# Redesigning a nanobody's contacts with an actinobacterial protein

The target is an unannotated protein from Actinomycetota, possibly one domain of a longer chain.

Target sequence: MPGWRPLFVTDDEGTAGTLGDVASLRLFARAREIAGTGAADVPGATVDEVVAEAVRRFGPDFAELLASCRIWLNGEAVSGSTAVTDKDEVAVLPPVSGGCR

Starting nanobody, numbered sequentially from its first residue: EVQLVESGGGLVRAGGSLRLSCAASLRISDFGGGFFGWFRQDPGKEREFVAAIIISSDATSYPDSVKGRFTISKDNARNAVYLQMNNLKPEDTAVYYCAVLHLNLETNTYNGYWGQGTQVTVSS

Structure prediction before any mutation:
């Protein structure tokens, strides 16, 4: 099956562990602090899948932070079902509130 | 706004099975995308990710600690998400929480909603 790499999902899901199936995740500010990194390669075929895998990897504190973070795909606002490839960058940007920290 | 209510918890012996349910106040198809997750927490500890299911594709993800034992699923007709837990171990004892996260196109943020939790206790 072209483009399909089943590692740990049931049937037809494209997933992590291959060169062609991960998106570039960029993490800023508090998201970077919670994740312990400013960048990661994260498997997923859509924005929702990439974000869900980030939650799996980085934990529920990351999930709670998402409610206040803007999500960008290659610098643009998109729906969660938007397709993602290994040439795409998903950015997670917490708000810049008046009080840093 | 969106309310999530978990049920199906209880006391079970090690090796046993339980099925948790999470009822949503909106139709799952009306969420417009996003994902549901299950999380768990013992008192005084951090919450732990347990499972996620993508609303649009039914793709699933699990941490290694539960992979092969737990299965998340959804039933759009019943507006419910399930967690089938098999081969339960004492370390699975926790309060289990359902959550839904969806990307709001107007704000470009993920809105998150959490349930109140259901207790699962696994005795040896």
């Amino acid at each position: 099956m072209p483009g399909w790499r089943p590692l740990f999902v049931t049937d037809d899901e494209g997933t992590a562990g291959t060169l062609g199936d991960v998106a570039s995740l960029r993490l800023f500010a508090r998201a970077r602090e919670i994740a312990g990194t400013g960048a990661a390669d994260v498997p997923g075929a859509t924005v929702d899948e990439v974000v869900a895998e980030a939650v799996r990897r980085f934990g529920p504190d990351f999930a709670e932070l998402l409610a206040s973070c803007r999500i960008w795909l290659n610098g643009e606002a998109v729906s969660g079902s938007t397709a993602v490839t290994d040439k795409d960058e998903v950015a997670v940007l917490p708000p810049v509130s008046g009080g840093c920290r | 706004e969106v309310q999530l209510v978990e049920s199906g918890g209880g006391l079970v012996r090690a090796g046993g099975s339980l099925r948790l349910s999470c009822a949503a106040s909106l139709r799952i198809s009306d969420f417009g995308g996003g994902f549901f997750g299950w999380f768990r927490q013992d008192p005084g500890k951090e919450r732990e990710f347990v499972a996620a299911i993508i609303i649009s594709s039914d793709a699933t993800s699990y941490p290694d600690s539960v992979k092969g034992r737990f299965t998340i699923s959804k039933d759009n007709a019943r507006n419910a998400v399930y967690l089938q837990m098999n081969n339960l171990k004492p370390e699975d004892t926790a309060v289990y929480y359902c959550a839904v996260l969806h990307l709001n196109l107007e704000t470009n943020t993920y809105n998150g909603y959490w349930g109140q939790g259901t207790q699962v206790t696994v005795s040896s």

Every effect reported here comes from the interface score of a structure prediction model; the structures, too, are computed, and nothing was measured.

## Leu101Phe

The first variant carried Leu101Phe, in CDR3 of the nanobody. Predicted binding was stronger than for the starting design, so the mutation was kept. Leu101 had rested against the target's Ala63, and Phe101 stayed against that same residue. Nearby, the binder's Asn108 lost its packing against target Ile71 but kept its hydrogen bonds there. The gain may reflect the larger nonpolar surface that phenylalanine offers beside an alanine.

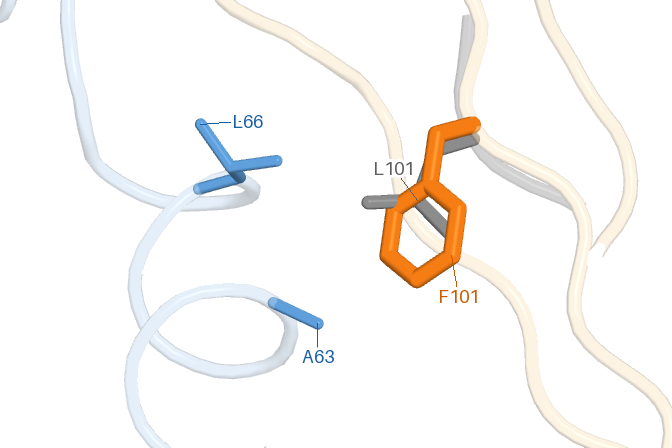
Close-up of Leu101Phe, with the old side chain in gray, the new one in orange, and target residues Ala63 and Leu66 in blue. Each close-up shows one of several predicted models, with close polar atoms joined by dashes; the discussion ignores those that don't recur across predictions.

## Tyr110Val

The next variant changed Tyr110, also in CDR3, to valine. Predicted affinity was far lower, and the working design stayed as it was. Tyr110 hydrogen-bonded to target Asp48 and lay against Val51, Leu66 and Ile71. With valine, the model could no longer place the interface with confidence. Valine is much smaller and has no hydroxyl, so it probably could not replace what the tyrosine supplied.

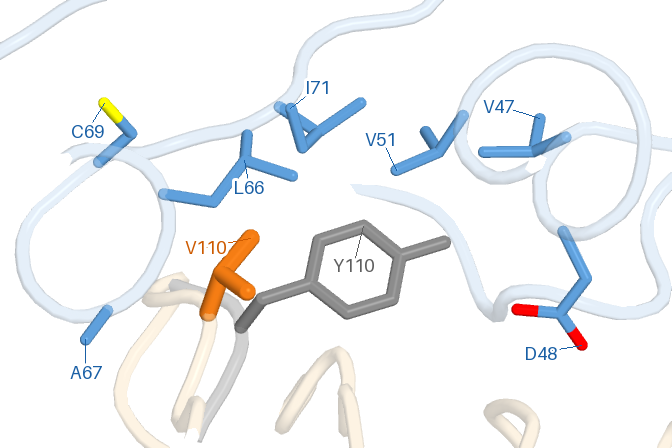
Close-up of Tyr110Val beside target residues Val47, Asp48, Val51, Leu66, Ala67, Cys69 and Ile71.

## Phe101Asn with Asn108Gly

Two CDR3 mutations came together here: Phe101Asn and Asn108Gly. The modelled interface deteriorated severely, and neither was kept. Asn101 made only marginal contact with target Ala63 and Leu66. At 108, the backbone pairing with Ile71 survived, but the side chain's hydrogen bond to the Ile71 backbone and its packing against Ala77 were gone. Elsewhere, the binder's Phe39 lost its contacts with Val55 and Pro60. A small polar residue at 101 and a missing side chain at 108 both plausibly cost something, but the pair cannot be separated.

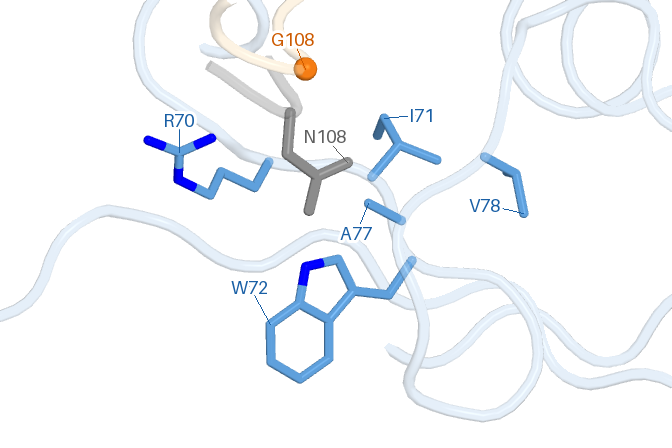
Close-up of Asn108Gly beside target residues Arg70, Ile71, Trp72, Ala77 and Val78.

## Tyr110Lys

Lysine was then tried at position 110 of the working design. The calculation disfavored it, though less severely than valine, and Tyr110 remained. The whole pose shifted. Lys110 scarcely met the target, grazing only Ala67, while the binder's Leu103 and Leu105 lost contacts with Ile71, Gly80 and Val78. His102 partly compensated with a hydrogen bond to Asp48 and packing against Ile71. A charged side chain is probably a poor replacement where the tyrosine had lain against Val51, Leu66 and Ile71.

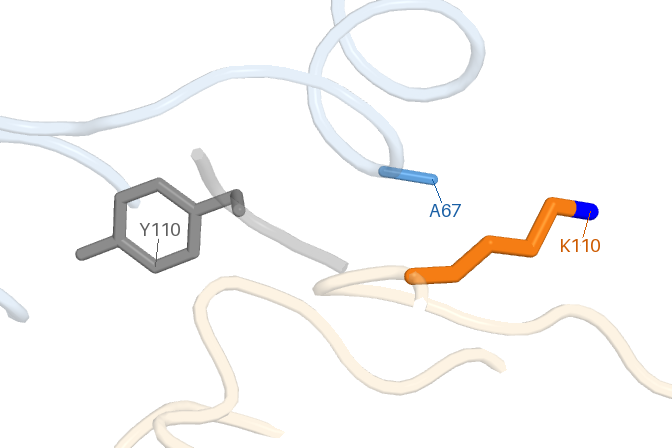
Close-up of Tyr110Lys beside target residue Ala67, with the old binder laid onto the new pose.

## Phe35Asp

This variant placed aspartate at position 35, in CDR1. Predicted binding was far weaker, and Phe35 was retained. In the working design, Phe35 sat against target Val51, Ala52 and Val55, a nonpolar stretch of helix. With Asp35, no interface could be modelled with confidence. The likely reason is that a negative charge is costly to bury against such a surface.

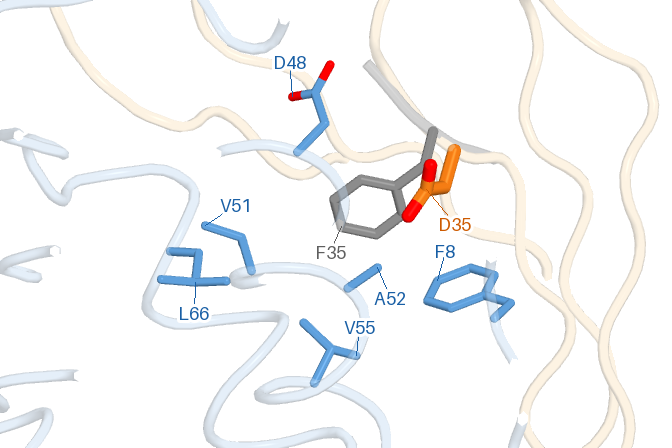
Close-up of Phe35Asp beside target residues Phe8, Asp48, Val51, Ala52, Val55 and Leu66.

## Gly112Asp

Gly112Asp altered the far end of CDR3. Predicted affinity was lower, so the glycine stayed. Gly112 had only a glancing contact with target Ala67, and Asp112 added equally slight ones with Ala63 and Glu64. Bringing a negative charge close to the acidic Glu64 may be what made the exchange unfavorable.

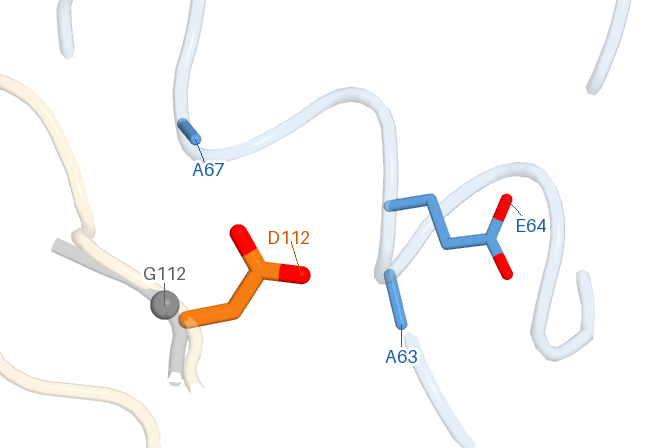
Close-up of Gly112Asp beside target residues Ala63, Glu64 and Ala67.

## Phe35Ile

Position 35 was revisited with a nonpolar replacement, Phe35Ile. The modelled interface again deteriorated, but less than with aspartate, and the mutation was not carried forward. Ile35 still touched Val51 and Ala52 and gained Asp48, but lost Val55. A new hydrogen bond between the binder's Ser57 and target Glu49 did not make up the difference. Isoleucine keeps the nonpolar character but is smaller than phenylalanine, which probably leaves the patch less well covered.

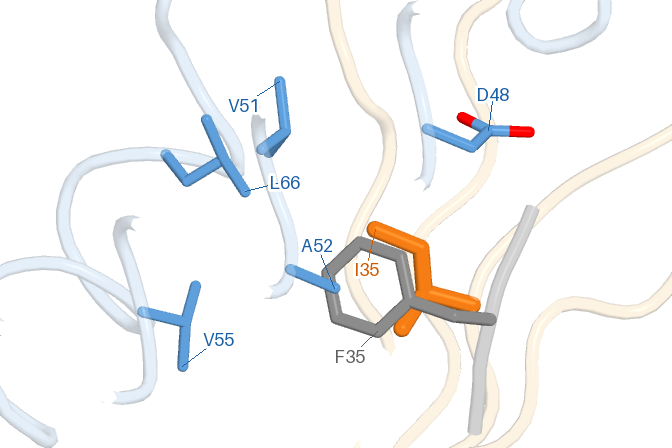
Close-up of Phe35Ile beside target residues Asp48, Val51, Ala52, Val55 and Leu66.

## Gly34Phe with Tyr110Phe

This variant joined Gly34Phe in CDR1 to Tyr110Phe in CDR3. The calculation strongly disfavored the pair, and the working design was unchanged. Gly34 had hydrogen-bonded to target Asp48 through its backbone, and Tyr110 had bonded to the same aspartate. Neither new residue was placed with confidence. Phe110 lacks the hydroxyl and Phe34 adds bulk where there was no side chain, so either could have done the damage.

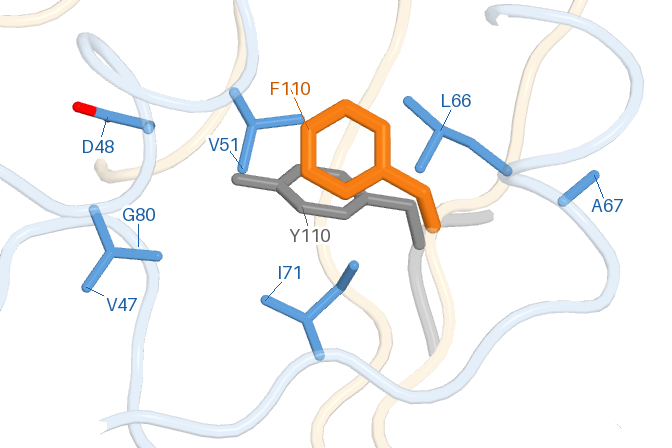
Close-up of Tyr110Phe beside target residues Val47, Asp48, Val51, Leu66, Ala67, Ile71 and Gly80.

## Phe101Tyr

At position 101, the working design's phenylalanine was changed to tyrosine. Predicted binding was weaker, and Phe101 stayed. The local contacts do not explain this: Tyr101 kept its packing against Ala63, added Leu66, and gained a hydrogen bond to the Ala63 backbone. One possible cost lay elsewhere, where the binder's Glu46 now came close to the target's Asp61, two negative charges that should repel.

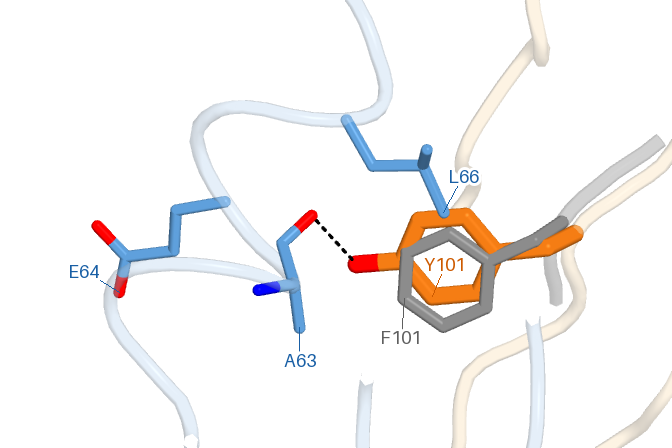
Close-up of Phe101Tyr beside target residues Ala63, Glu64 and Leu66.

## Leu105Tyr

Leu105Tyr enlarged a CDR3 side chain that rested against target Val78 and Ser79. Predicted affinity fell, so the leucine was kept. Tyr105 made no lasting contact with the target. Its greater bulk may simply not have suited this spot, though that is a tentative reading.

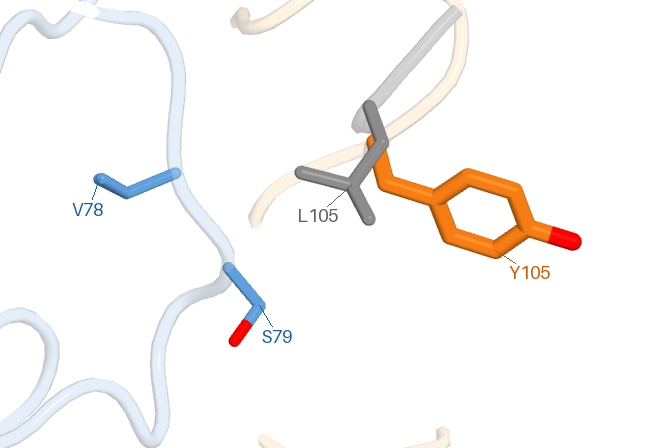
Close-up of Leu105Tyr beside target residues Val78 and Ser79.

## Tyr110Trp

Tryptophan was the next replacement for Tyr110. The calculation disfavored it, and the tyrosine remained. Trp110 still lay against Asp48, Val51, Leu66 and Ile71, and its backbone paired with Cys69, but the side-chain hydrogen bond to Asp48 was lost. So were Leu103's contacts with Ile71 and Gly80, and Leu105's with Val78. The larger ring system may have filled its own site at the expense of its neighbors.

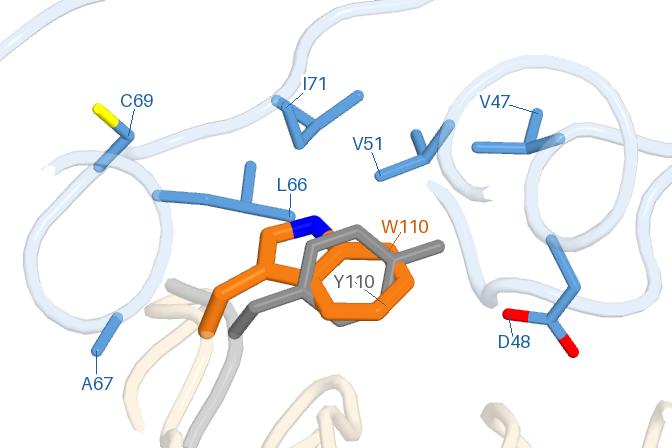
Close-up of Tyr110Trp beside target residues Val47, Asp48, Val51, Leu66, Ala67, Cys69 and Ile71.

## Gly34Lys with Tyr110Val

Here Gly34Lys in CDR1 accompanied a second use of Tyr110Val. Predicted binding was far weaker, and neither mutation was adopted. The model placed neither residue confidently. Since Tyr110Val alone had already been severely unfavorable, this result says little about lysine at 34, even though a positive charge near Asp48 might look attractive on paper.

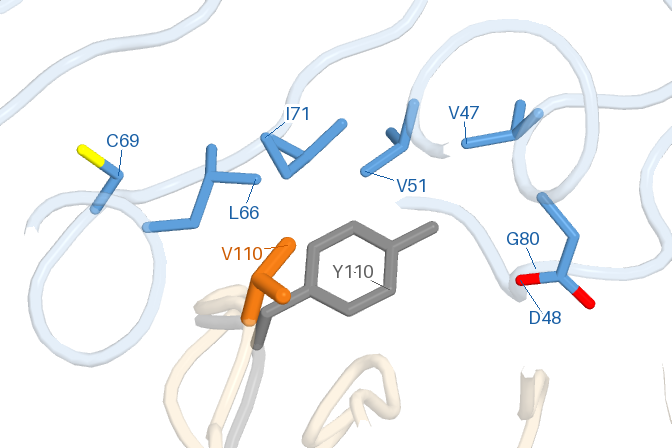
Close-up of Tyr110Val beside target residues Val47, Asp48, Val51, Leu66, Cys69, Ile71 and Gly80.

## Ala59Tyr

This variant changed Ala59, in CDR2, to tyrosine. The modelled interface improved, and Tyr59 joined Phe101 in the working design. Ala59 had touched only the target's Phe8. Tyr59 instead lay against Glu49 and Glu53 and hydrogen-bonded to Glu53, while the binder's Ser61 also gained a hydrogen bond to Glu53. A large side chain with a hydroxyl probably suits this acidic stretch better than a small methyl group.

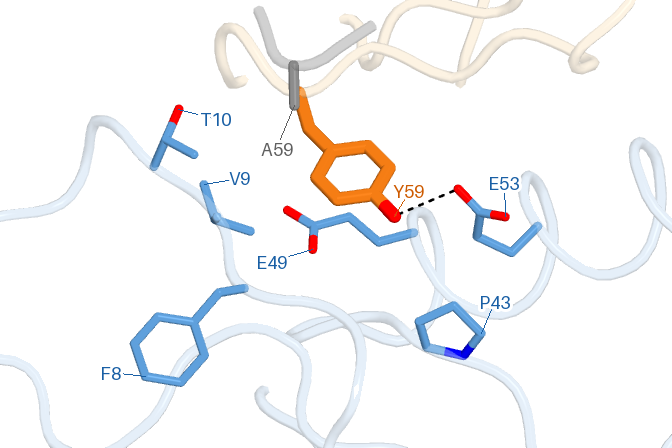
Close-up of Ala59Tyr beside target residues Phe8, Val9, Thr10, Pro43, Glu49 and Glu53.

## Ile54Leu

Ile54Leu was a conservative exchange in CDR2. Even so, predicted affinity was lower, and Ile54 was retained. Both side chains lay against target Asp48 and Glu49, and the two are alike in size and polarity. The contacts offer no explanation.

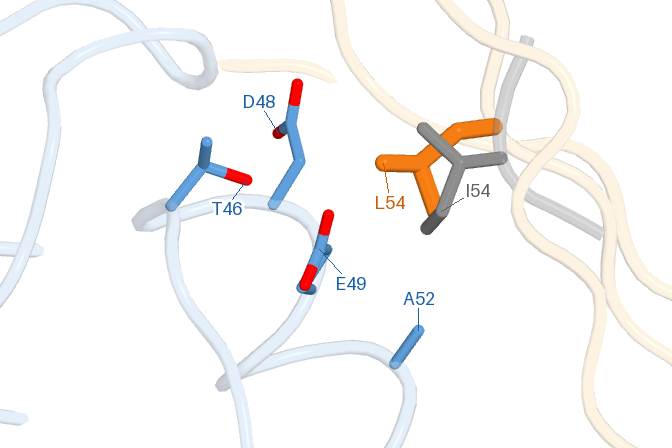
Close-up of Ile54Leu beside target residues Thr46, Asp48, Glu49 and Ala52.

## Tyr59Phe with Tyr110Phe

This variant removed two hydroxyls at once, through Tyr59Phe in CDR2 and Tyr110Phe in CDR3. Predicted binding was far weaker, and both tyrosines stayed. Phe59 still packed against Glu49 and Glu53, and Phe110 against Val51, Leu66 and Ile71. What vanished were the side-chain hydrogen bonds to Glu53 and Asp48, while the backbone pairing of residue 110 moved from Leu66 and Ala67 to Cys69. Losing both polar contacts with acidic residues probably contributed, but the share of each mutation is unknown.

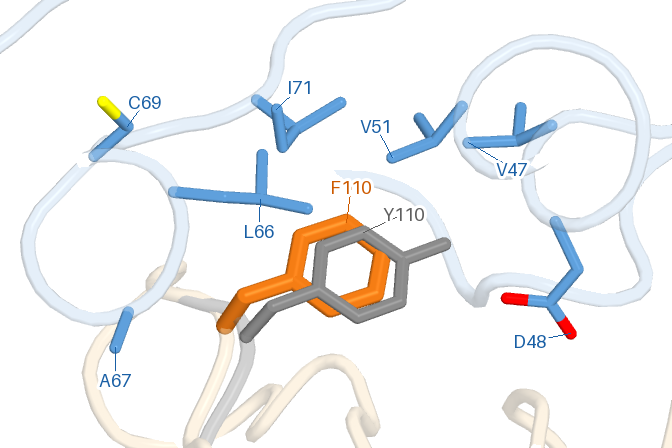
Close-up of Tyr110Phe beside target residues Val47, Asp48, Val51, Leu66, Ala67, Cys69 and Ile71.

## Phe35Leu with Leu105Ser

Phe35Leu in CDR1 was combined with Leu105Ser in CDR3. The modelled interface deteriorated severely, and the working design stood. Leu35 kept only Ala52, losing Val51 and Val55, whereas Ser105 still met Ser79, as Leu105 had. The backbone pairing of Tyr110 also shifted partly to Cys69. The smaller side chain at 35 is the more visible loss, but the two effects were not separated.

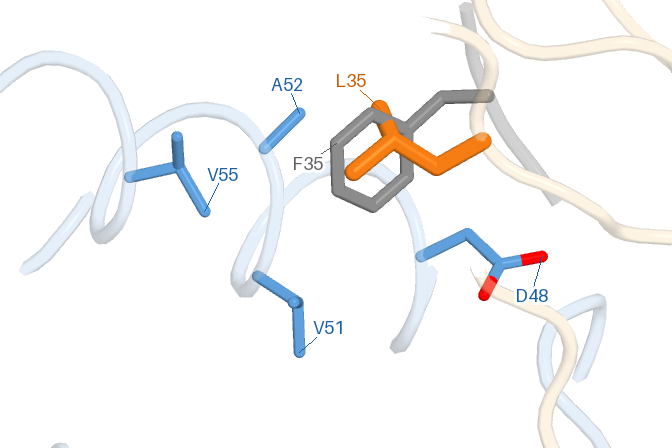
Close-up of Phe35Leu beside target residues Asp48, Val51, Ala52 and Val55.

## Leu105Pro with Tyr110Met

This variant paired Leu105Pro with Tyr110Met, both in CDR3. The calculation favored it over the working design, and both mutations were kept. Pro105 had no lasting contact with the target, so Leu105's packing against Ser79 was given up. Met110 lost the hydrogen bond to Asp48 but still covered Val51, Leu66 and Ile71, with its backbone now paired to Cys69. Methionine's long nonpolar side chain plausibly suits those three residues. Still, the listed contacts do not fully account for the gain, and neither mutation can claim it alone.

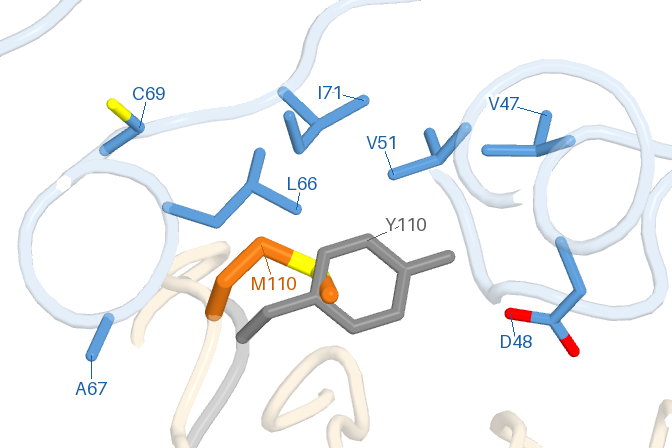
Close-up of Tyr110Met beside target residues Val47, Asp48, Val51, Leu66, Ala67, Cys69 and Ile71.

## The final design

That last variant was the best of the run. It combines Ala59Tyr, Leu101Phe, Leu105Pro and Tyr110Met, and its predicted binding is far stronger than that of the starting nanobody.

Final nanobody sequence: EVQLVESGGGLVRAGGSLRLSCAASLRISDFGGGFFGWFRQDPGKEREFVAAIIISSDYTSYPDSVKGRFTISKDNARNAVYLQMNNLKPEDTAVYYCAVFHLNPETNTMNGYWGQGTQVTVSS

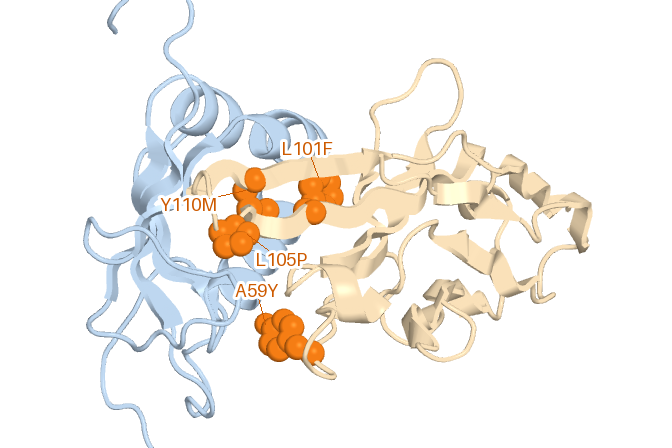
The whole final complex, with the target in pale blue, the binder in pale orange, and the side chains that differ from the start as orange spheres.

## What this target wants from a binder

The predictions favor a binder that covers the target's nonpolar helix surface and also answers the acidic residues beside it. Position 35 carries much of the first task. Phenylalanine spans Val51, Ala52 and Val55; isoleucine was worse, aspartate far worse, and leucine far worse in company with another mutation. A large aromatic side chain is the safest choice there, and a negative charge is to be avoided.

Position 110 needs a sizeable side chain that reaches Val51, Leu66 and Ile71. Tyrosine served well, and methionine was accepted alongside Leu105Pro, so the hydrogen bond to Asp48 does not seem indispensable in that setting. Valine, lysine and tryptophan each did worse than tyrosine, and phenylalanine was tested only in unfavorable pairs.

At 101, beside Ala63, phenylalanine was preferred over leucine and tyrosine. At 59, tyrosine was preferred over alanine, in keeping with its hydrogen bond to Glu53. Isoleucine is worth keeping at 54, although the reason is unclear. Position 105 disfavored tyrosine, while proline was tolerated or helpful together with Met110.

Asn108 holds Ile71 through both backbone and side chain, and Gly34 reaches Asp48 through its backbone. Both were altered only in combinations, so keeping them is prudent rather than proven. Negative charge is best kept away from Glu64, as Gly112Asp suggests. Arg47, which forms salt bridges with Asp61 and Glu64 in the final model, shows the kind of charge that fits there, though it was never varied.